Researcher: Let's start with the sequences. The target is PTS transporter subunit EIIB from Gammaproteobacteria, possibly a single domain of it, and the binder is a nanobody.
Target: MNVHEAEKWLSALGGRANVLQLDAVAMTRLRVELGDGSVLSESQLTALGCQGVSQLESGVWHLLIGDKASGLGEALE
Starting design: QVQLVESGGGLVQAGGSLRLSCAASGSTISGRRAGWYRQAPGKQRELVAAINSYGDIYYADSVKGRFTLSRDNAKNTVYLQMNSLKPEDTAVYYCNVYESGSYWGQGTQVTVSS

Modelled complex:
Amino acid sequence: MNVHEAEKWLSALGGRANVLQLDAVAMTRLRVELGDGSVLSESQLTALGCQGVSQLESGVWHLLIGDKASGLGEALE
Amino acid sequence: QVQLVESGGGLVQAGGSLRLSCAASGSTISGRRAGWYRQAPGKQRELVAAINSYGDIYYADSVKGRFTLSRDNAKNTVYLQMNSLKPEDTAVYYCNVYESGSYWGQGTQVTVSS
Repeated sequence: MNVHEAEKWLSALGGRANVLQLDAVAMTRLRVELGDGSVLSESQLTALGCQGVSQLESGVWHLLIGDKASGLGEALE
Repeated sequence: QVQLVESGGGLVQAGGSLRLSCAASGSTISGRRAGWYRQAPGKQRELVAAINSYGDIYYADSVKGRFTLSRDNAKNTVYLQMNSLKPEDTAVYYCNVYESGSYWGQGTQVTVSS
């Protein structure tokens, strides 16, 4: 995962201030807590390689992104 | 393990102010995601304000300009200053900190009378 790809992901999540917490969970998913979840666009996430979005609870989502999850988590820390 | 103790809730008239405190023990909260959610009867819990690990602060639209989140690292405490309170702010307010998992306080009741 290069820095430019990670920046596109951050933008798709609404920018750094909108990402309250981000963790790679398992090899294939990101857990994100967002301030404003309405910024999430299915088309934008799909274009970045996201294969699925599940809301776990208010403010918290899992994004299925495949084996690049840990690399993206590290890049955004 | 992080333990959280909220205080500062109570009954206040509309237009009034309250300051909530969340004292953490068991780990430092410096550099960690910390903030407040609230839940009114019959509603889902909603984010009020949070500071992320980079120090950026997010506020829900319904509280922007009225509430201020702050952190005192020396006291290991997060504060929520609530001004210009409205009856719709009535809820149980929960402190929430993330450290290898979510930690929650027991909640403090805020009641705003019209």
How does the starting design sit?

Modeller: Numbering runs sequentially along each chain. The binder covers a strand centred on the target's Leu20, with a helix end (Arg16, Ala17) on one side and a strand carrying Arg31 and Glu33 on the other. Binder Arg33 pairs with target Glu33, and Asp56 with target Arg16. Asn52 hydrogen-bonds to the backbone of Arg16 and Val19, while Tyr54, Tyr58 and Tyr98 lay aromatic rings on the surface. Structures and outcomes here are all computed, not measured, so whether any design truly binds is unknown.

Researcher: Take the mutation tyrosine 58 to threonine. Does this mutant clear the bar set by the incumbent?

Modeller: Tyr58 packs on the target's Leu20, Gly35 and Asp36. The prediction is no, it falls short, so the starting design remains the incumbent. The model gives no trustworthy placement for Thr58. A likely reason is size: threonine is too small to replace the ring's packing.

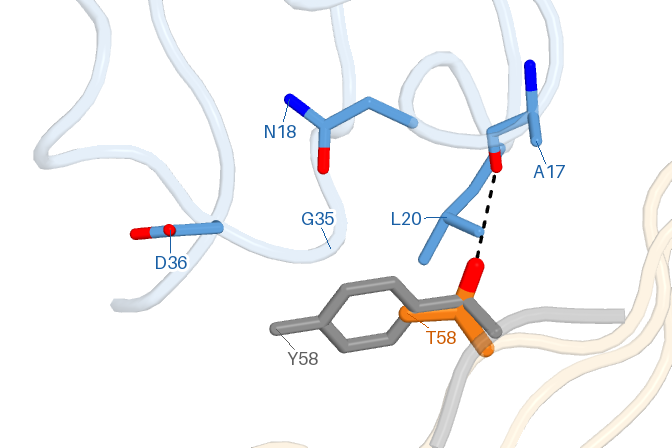
Tyrosine 58 to threonine, with the old side chain in gray, the new one in orange and the target's Ala17, Asn18, Leu20, Gly35 and Asp36 in blue. Only one of the repeated predictions is pictured each time, with dashes for its possible hydrogen bonds; only those that persist from model to model count as bonds in the text.

Researcher: And tyrosine 58 to leucine? How does it fare against the incumbent?

Modeller: The same tyrosine contacts are at stake. This mutant is predicted to fare worse, and the incumbent stays. Again no reliable pose emerges. Leucine is greasy but has no ring, which suggests that hydrophobicity alone doesn't suffice here.

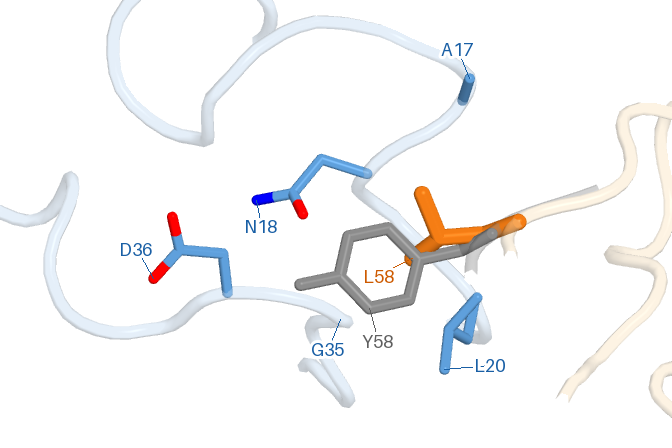
Tyrosine 58 to leucine, beside the target's Ala17, Asn18, Leu20, Gly35 and Asp36.

Researcher: Next, three mutations together: tyrosine 54 to glycine, asparagine 96 to tyrosine and tyrosine 98 to alanine. How do they alter recognition?

Modeller: Tyr54 packs on Arg16 and Glu77 and hydrogen-bonds to the backbone of Leu76 and Glu77. Tyr98 packs on Gln21, Asp23 and Arg31 and hydrogen-bonds to Asp23. Asn96 only grazes Glu33. Predicted recognition worsens greatly, and the incumbent is kept. The pose is too uncertain to read contacts from. Losing two aromatic side chains at once probably hurts, but the mutant can't say which matters more.

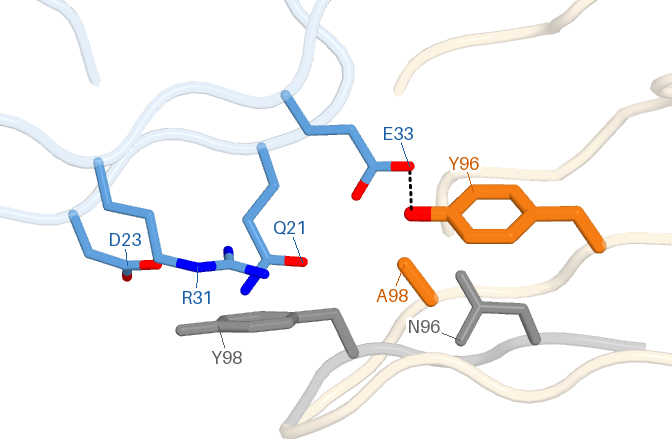
Tyrosine 98 to alanine and asparagine 96 to tyrosine, near the target's Gln21, Asp23, Arg31 and Glu33.

Researcher: Another triple: tyrosine 54 to tryptophan, tyrosine 58 to phenylalanine and serine 100 to arginine. Does it favour binding?

Modeller: Tyr54 and Tyr58 make the contacts already described; Ser100 has no steady one. The combination is predicted to favour binding, plainly beating the starting design, so it becomes the incumbent. Trp54 packs on Arg16, Val19 and Leu76 and keeps a hydrogen bond to the Leu76 backbone. Phe58 adds Asn18 to its packing, while Arg100 still touches nothing steadily. The larger ring at 54 may help, though the three mutations aren't separated.

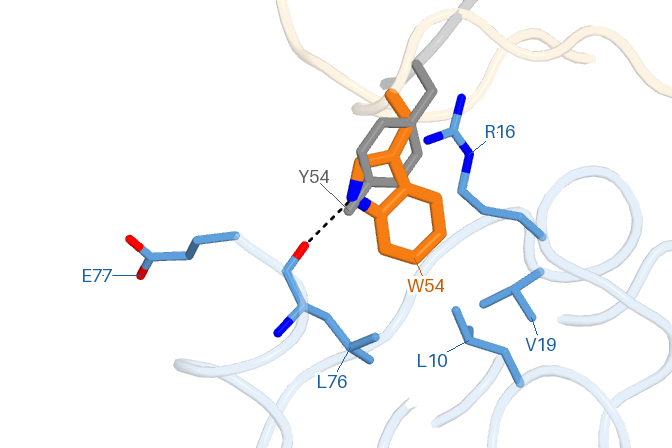
Tyrosine 54 to tryptophan, with the target's Leu10, Arg16, Val19, Leu76 and Glu77.

Researcher: On that background, consider arginine 33 to histidine, serine 53 to arginine and aspartate 56 to asparagine. Is this mutant at least as good as the incumbent?

Modeller: Arg33 packs on Leu20 and Gln21 and pairs with Glu33. Ser53 just brushes Leu20, and Asp56 pairs with Arg16 while packing on Ala17. The predicted answer is no: it falls short, and the incumbent holds. His33 hydrogen-bonds to the Leu20 backbone, Arg53 to the Leu22 backbone, and Asn56 keeps only the Ala17 packing. Two salt bridges vanish, a plausible cost that the new hydrogen bonds don't cover.

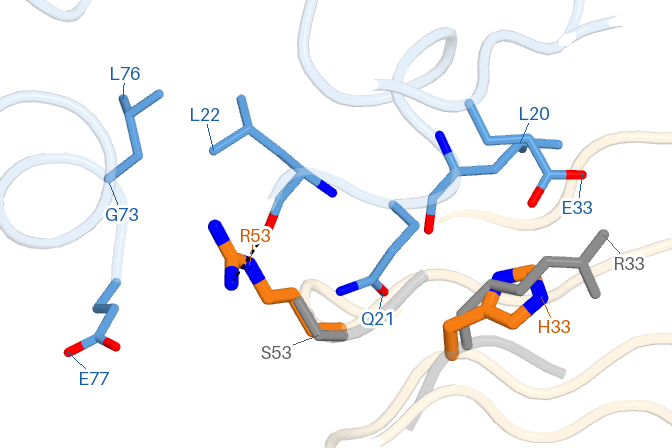
Arginine 33 to histidine and serine 53 to arginine, with the target's Leu20, Gln21, Leu22, Glu33, Gly73, Leu76 and Glu77.

Researcher: What about serine 53 to lysine by itself? How does it fare?

Modeller: Ser53 has only that slight brush with Leu20. The lysine mutant is predicted to fare better and becomes the incumbent. Lys53 hydrogen-bonds to the Leu76 backbone, although Phe58 loses its packing on Asn18. Lysine's longer, polar side chain probably reaches a partner that serine can't.

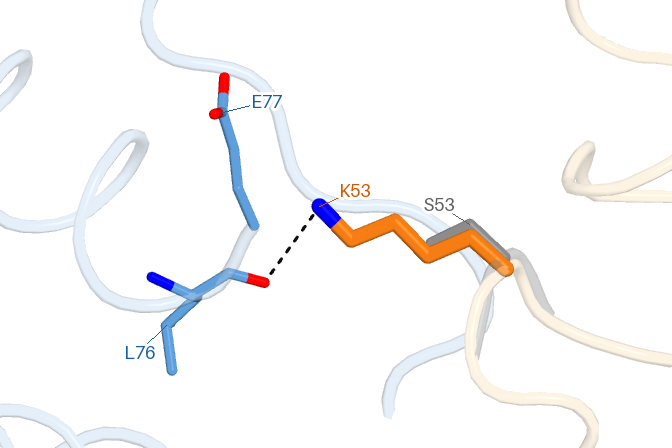
Serine 53 to lysine, facing the target's Leu76 and Glu77.

Researcher: With Lys53 in place, how does tryptophan 54 to phenylalanine change recognition?

Modeller: Trp54 packs on Arg16, Val19 and Leu76 and hydrogen-bonds to the Leu76 backbone. Recognition is predicted to worsen, so the incumbent keeps tryptophan. Phe54 packs only on Arg16, though Lys53 gains a salt bridge with Glu77. Phenylalanine is smaller and can't hydrogen-bond through its side chain, which fits the loss.

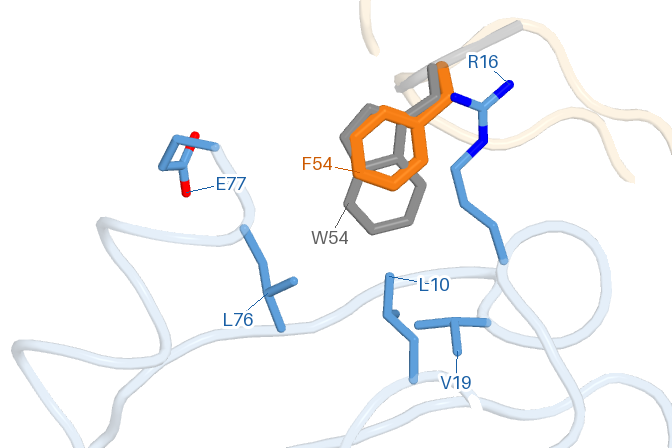
Tryptophan 54 to phenylalanine, with the target's Leu10, Arg16, Val19, Leu76 and Glu77.

Researcher: Does lysine 53 to phenylalanine favour or disfavour binding?

Modeller: Lys53 holds the Leu76 backbone. The mutation is predicted to disfavour binding relative to the incumbent, which stays. Phe53 packs on Leu20, Gln21 and Leu22, with a backbone-to-backbone hydrogen bond to Leu20, and Trp54 gains packing on Leu10. More packing doesn't compensate, perhaps because lysine's polar contact is lost.

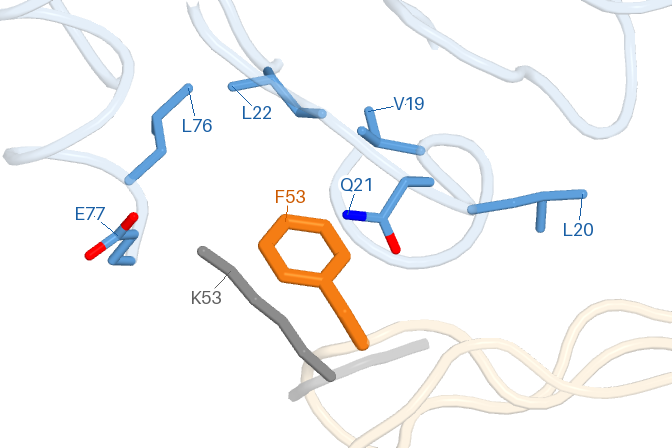
Lysine 53 to phenylalanine, around the target's Val19, Leu20, Gln21, Leu22, Leu76 and Glu77.

Researcher: Now aspartate 56 to glycine, phenylalanine 58 to methionine and tyrosine 98 to phenylalanine, together. Do they clear the bar?

Modeller: Asp56 pairs with Arg16 and packs on Ala17; Phe58 packs on Leu20, Gly35 and Asp36; Tyr98 packs on Gln21 and Arg31. No, the mutant is predicted to fall far short, and the incumbent remains. No dependable pose is available. Losing a charge and a ring may both contribute, but the blame can't be divided.

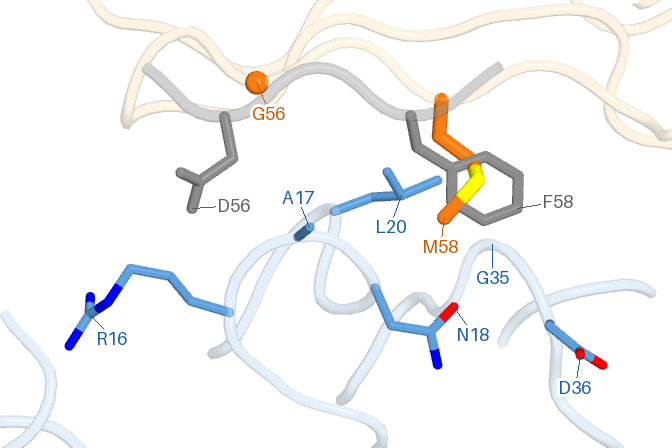
Phenylalanine 58 to methionine and aspartate 56 to glycine, with the target's Arg16, Ala17, Asn18, Leu20, Gly35 and Asp36.

Researcher: How does the triple of arginine 33 to asparagine, asparagine 52 to threonine and phenylalanine 58 to histidine compare?

Modeller: Arg33 pairs with Glu33 and packs on Leu20 and Gln21. Asn52 hydrogen-bonds to the backbone of Arg16 and Val19 and packs on Leu20. Phe58 packs as before. The triple is predicted to fare far worse, leaving the incumbent unchanged. The model can't place it confidently. Removing the positive charge at 33 is one likely cost among three inseparable changes.

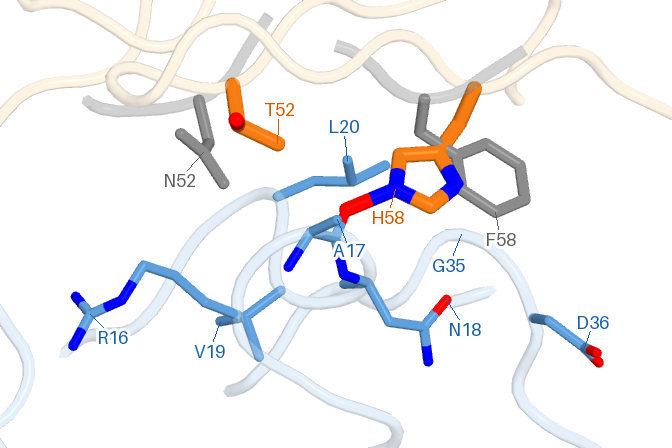
Phenylalanine 58 to histidine and asparagine 52 to threonine, near the target's Arg16, Ala17, Asn18, Val19, Leu20, Gly35 and Asp36.

Researcher: What does tyrosine 98 to tryptophan do to recognition?

Modeller: Tyr98 packs on Gln21 and Arg31. Predicted recognition is essentially unchanged, so the incumbent keeps tyrosine. Trp98 packs on Gln21, Asp23 and Arg31 and hydrogen-bonds to Asp23. Both residues offer an aromatic ring and a polar group, which may be why they are interchangeable.

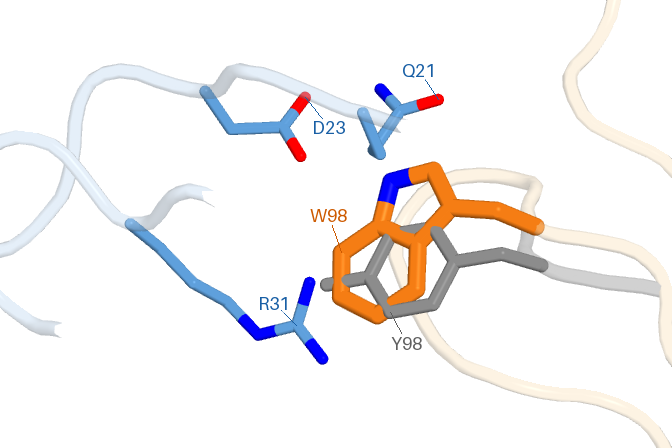
Tyrosine 98 to tryptophan, against the target's Gln21, Asp23 and Arg31.

Researcher: Does tryptophan 54 to tyrosine favour binding?

Modeller: Trp54 has its packing on Arg16, Val19 and Leu76 and its hydrogen bond to the Leu76 backbone. The prediction is that tyrosine strongly disfavours binding here; the incumbent stands. Tyr54 hydrogen-bonds to Arg16 and packs on Arg16 and Glu77. Nearby, Lys53 loses the Leu76 backbone, Asp56 its salt bridge and Phe58 its Leu20 packing. The smaller ring seems to fill this site less well.

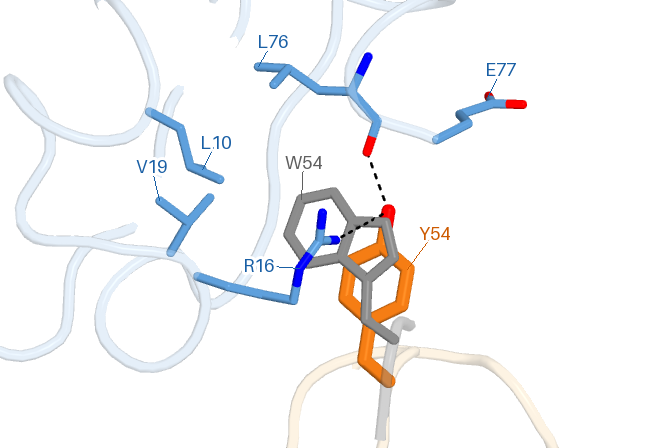
Tryptophan 54 to tyrosine, with the target's Leu10, Arg16, Val19, Leu76 and Glu77.

Researcher: Asparagine 52 to aspartate is a small change. Does it match the incumbent?

Modeller: Asn52 hydrogen-bonds to the backbone of Arg16 and Val19 and packs on Leu20. No, the mutant is predicted to fall far short, and the incumbent is retained. No pose can be trusted. The two side chains are similar in size, so the added negative charge, or the lost amide, is the likely problem.

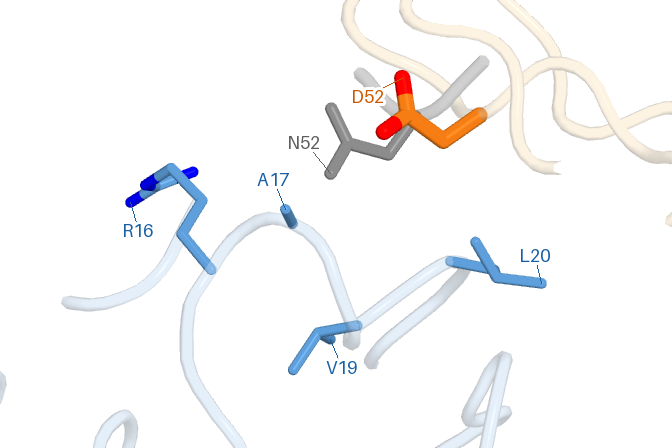
Asparagine 52 to aspartate, by the target's Arg16, Ala17, Val19 and Leu20.

Researcher: How does phenylalanine 58 to tyrosine fare?

Modeller: Phe58 packs on Leu20, Gly35 and Asp36. The mutant is predicted to fare about equally, so the incumbent keeps phenylalanine. Tyr58 packs on Leu20 and Gly35 and hydrogen-bonds to the Gly35 backbone. The shared ring probably matters more than the hydroxyl.

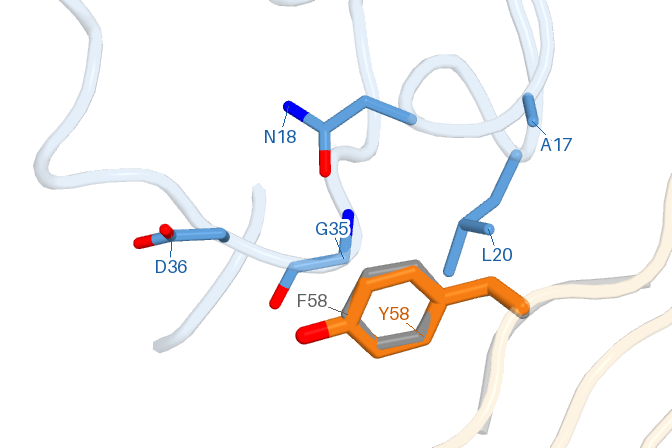
Phenylalanine 58 to tyrosine, with the target's Ala17, Asn18, Leu20, Gly35 and Asp36.

Researcher: How do asparagine 52 to lysine, aspartate 56 to alanine and tyrosine 98 to glutamate, made together, affect recognition?

Modeller: Asn52 holds the Arg16 and Val19 backbone, Asp56 pairs with Arg16, and Tyr98 packs on Gln21 and Arg31. Predicted recognition worsens greatly; the incumbent stays. The pose is unreliable. Alanine can't keep the charge pairing with Arg16, a probable contributor, but the individual effects remain unknown.

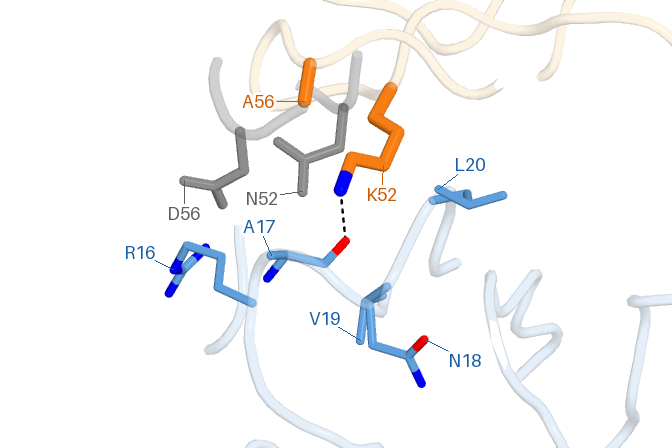
Asparagine 52 to lysine and aspartate 56 to alanine, near the target's Arg16, Ala17, Asn18, Val19 and Leu20.

Researcher: Does arginine 33 to lysine favour or disfavour binding?

Modeller: Arg33 packs on Leu20 and Gln21 and pairs with Glu33. Lysine is predicted to favour binding, and this mutant becomes the incumbent. Lys33 keeps the salt bridge and the Leu20 packing but drops Gln21, while Phe58 regains Asn18. The retained charge explains why lysine is tolerated; the contacts don't clearly explain why it is better.

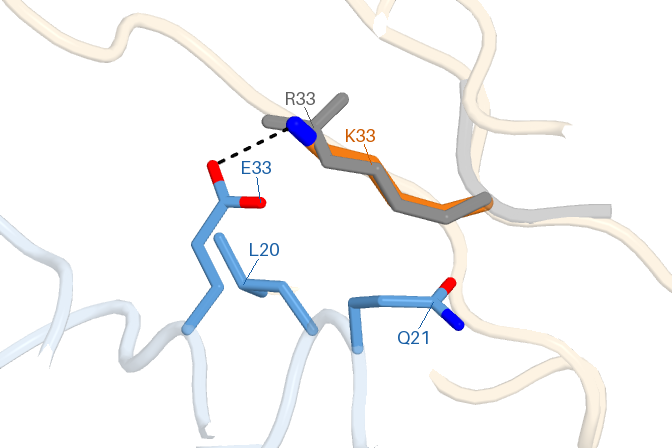
Arginine 33 to lysine, facing the target's Leu20, Gln21 and Glu33.

Researcher: Then does lysine 33 to leucine clear the new bar?

Modeller: Lys33 packs on Leu20 and pairs with Glu33. No, leucine is predicted to fall short, and the incumbent keeps lysine. Leu33 still packs on Leu20, but the salt bridge is gone, and both Leu47 and Phe58 lose their Leu20 packing. Leaving Glu33 without its charged partner is the likely cost.

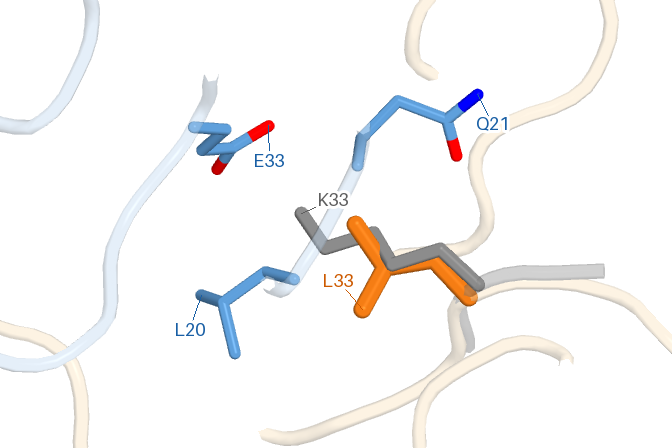
Lysine 33 to leucine, with the target's Leu20, Gln21 and Glu33.

Researcher: How does asparagine 52 to tryptophan compare with the incumbent?

Modeller: Asn52 still makes its two backbone hydrogen bonds and packs on Leu20. Tryptophan is predicted to fare far worse, so the incumbent is unchanged. No firm pose results. Tryptophan is probably too bulky for a spot that asparagine fills.

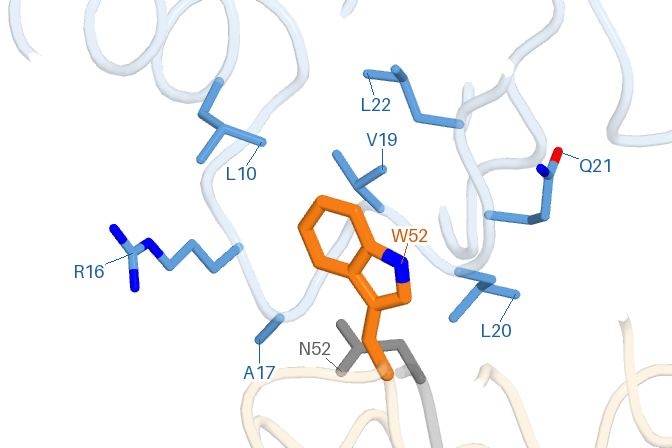
Asparagine 52 to tryptophan, amid the target's Leu10, Arg16, Ala17, Val19, Leu20, Gln21 and Leu22.

Researcher: Which design is best overall, and what does it carry?

Modeller: It is the incumbent with Lys33, Lys53, Trp54, Phe58 and Arg100, predicted to be far better than the starting design, with a confidently modelled interface.
Best design: QVQLVESGGGLVQAGGSLRLSCAASGSTISGRKAGWYRQAPGKQRELVAAINKWGDIFYADSVKGRFTLSRDNAKNTVYLQMNSLKPEDTAVYYCNVYERGSYWGQGTQVTVSS

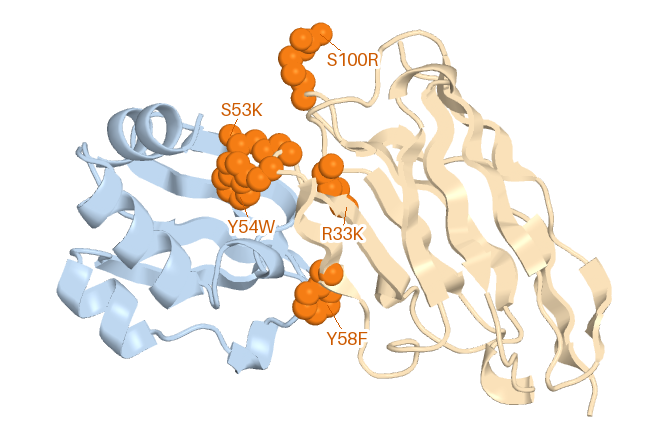
The whole final complex, with the target in pale blue, the binder in pale orange and the side chains that differ from the start as orange spheres.

Researcher: So what does this target want from a binder?

Modeller: The predictions favor a positive charge at 33 to meet the target's Glu33, with lysine ahead of arginine and leucine worse. They favor asparagine at 52, where aspartate and tryptophan each cost a great deal. Lysine suits 53, reaching the Leu76 backbone; phenylalanine there is worse. Tryptophan suits 54, over Arg16, Val19 and Leu76, and both phenylalanine and tyrosine lose ground. Position 58 wants a phenylalanine or tyrosine ring over Leu20 and Gly35, not threonine or leucine.

At 98, tyrosine and tryptophan look equivalent; alanine, phenylalanine and glutamate appear only in losing combinations, so their own effects are unsettled. The same doubt covers replacing Asp56, though keeping its salt bridge with Arg16 looks prudent. Arg100 arrives in a winning group without a steady contact, so its value is unknown. Above all, avoid giving up the charge at 33, the ring at 58 or the asparagine at 52.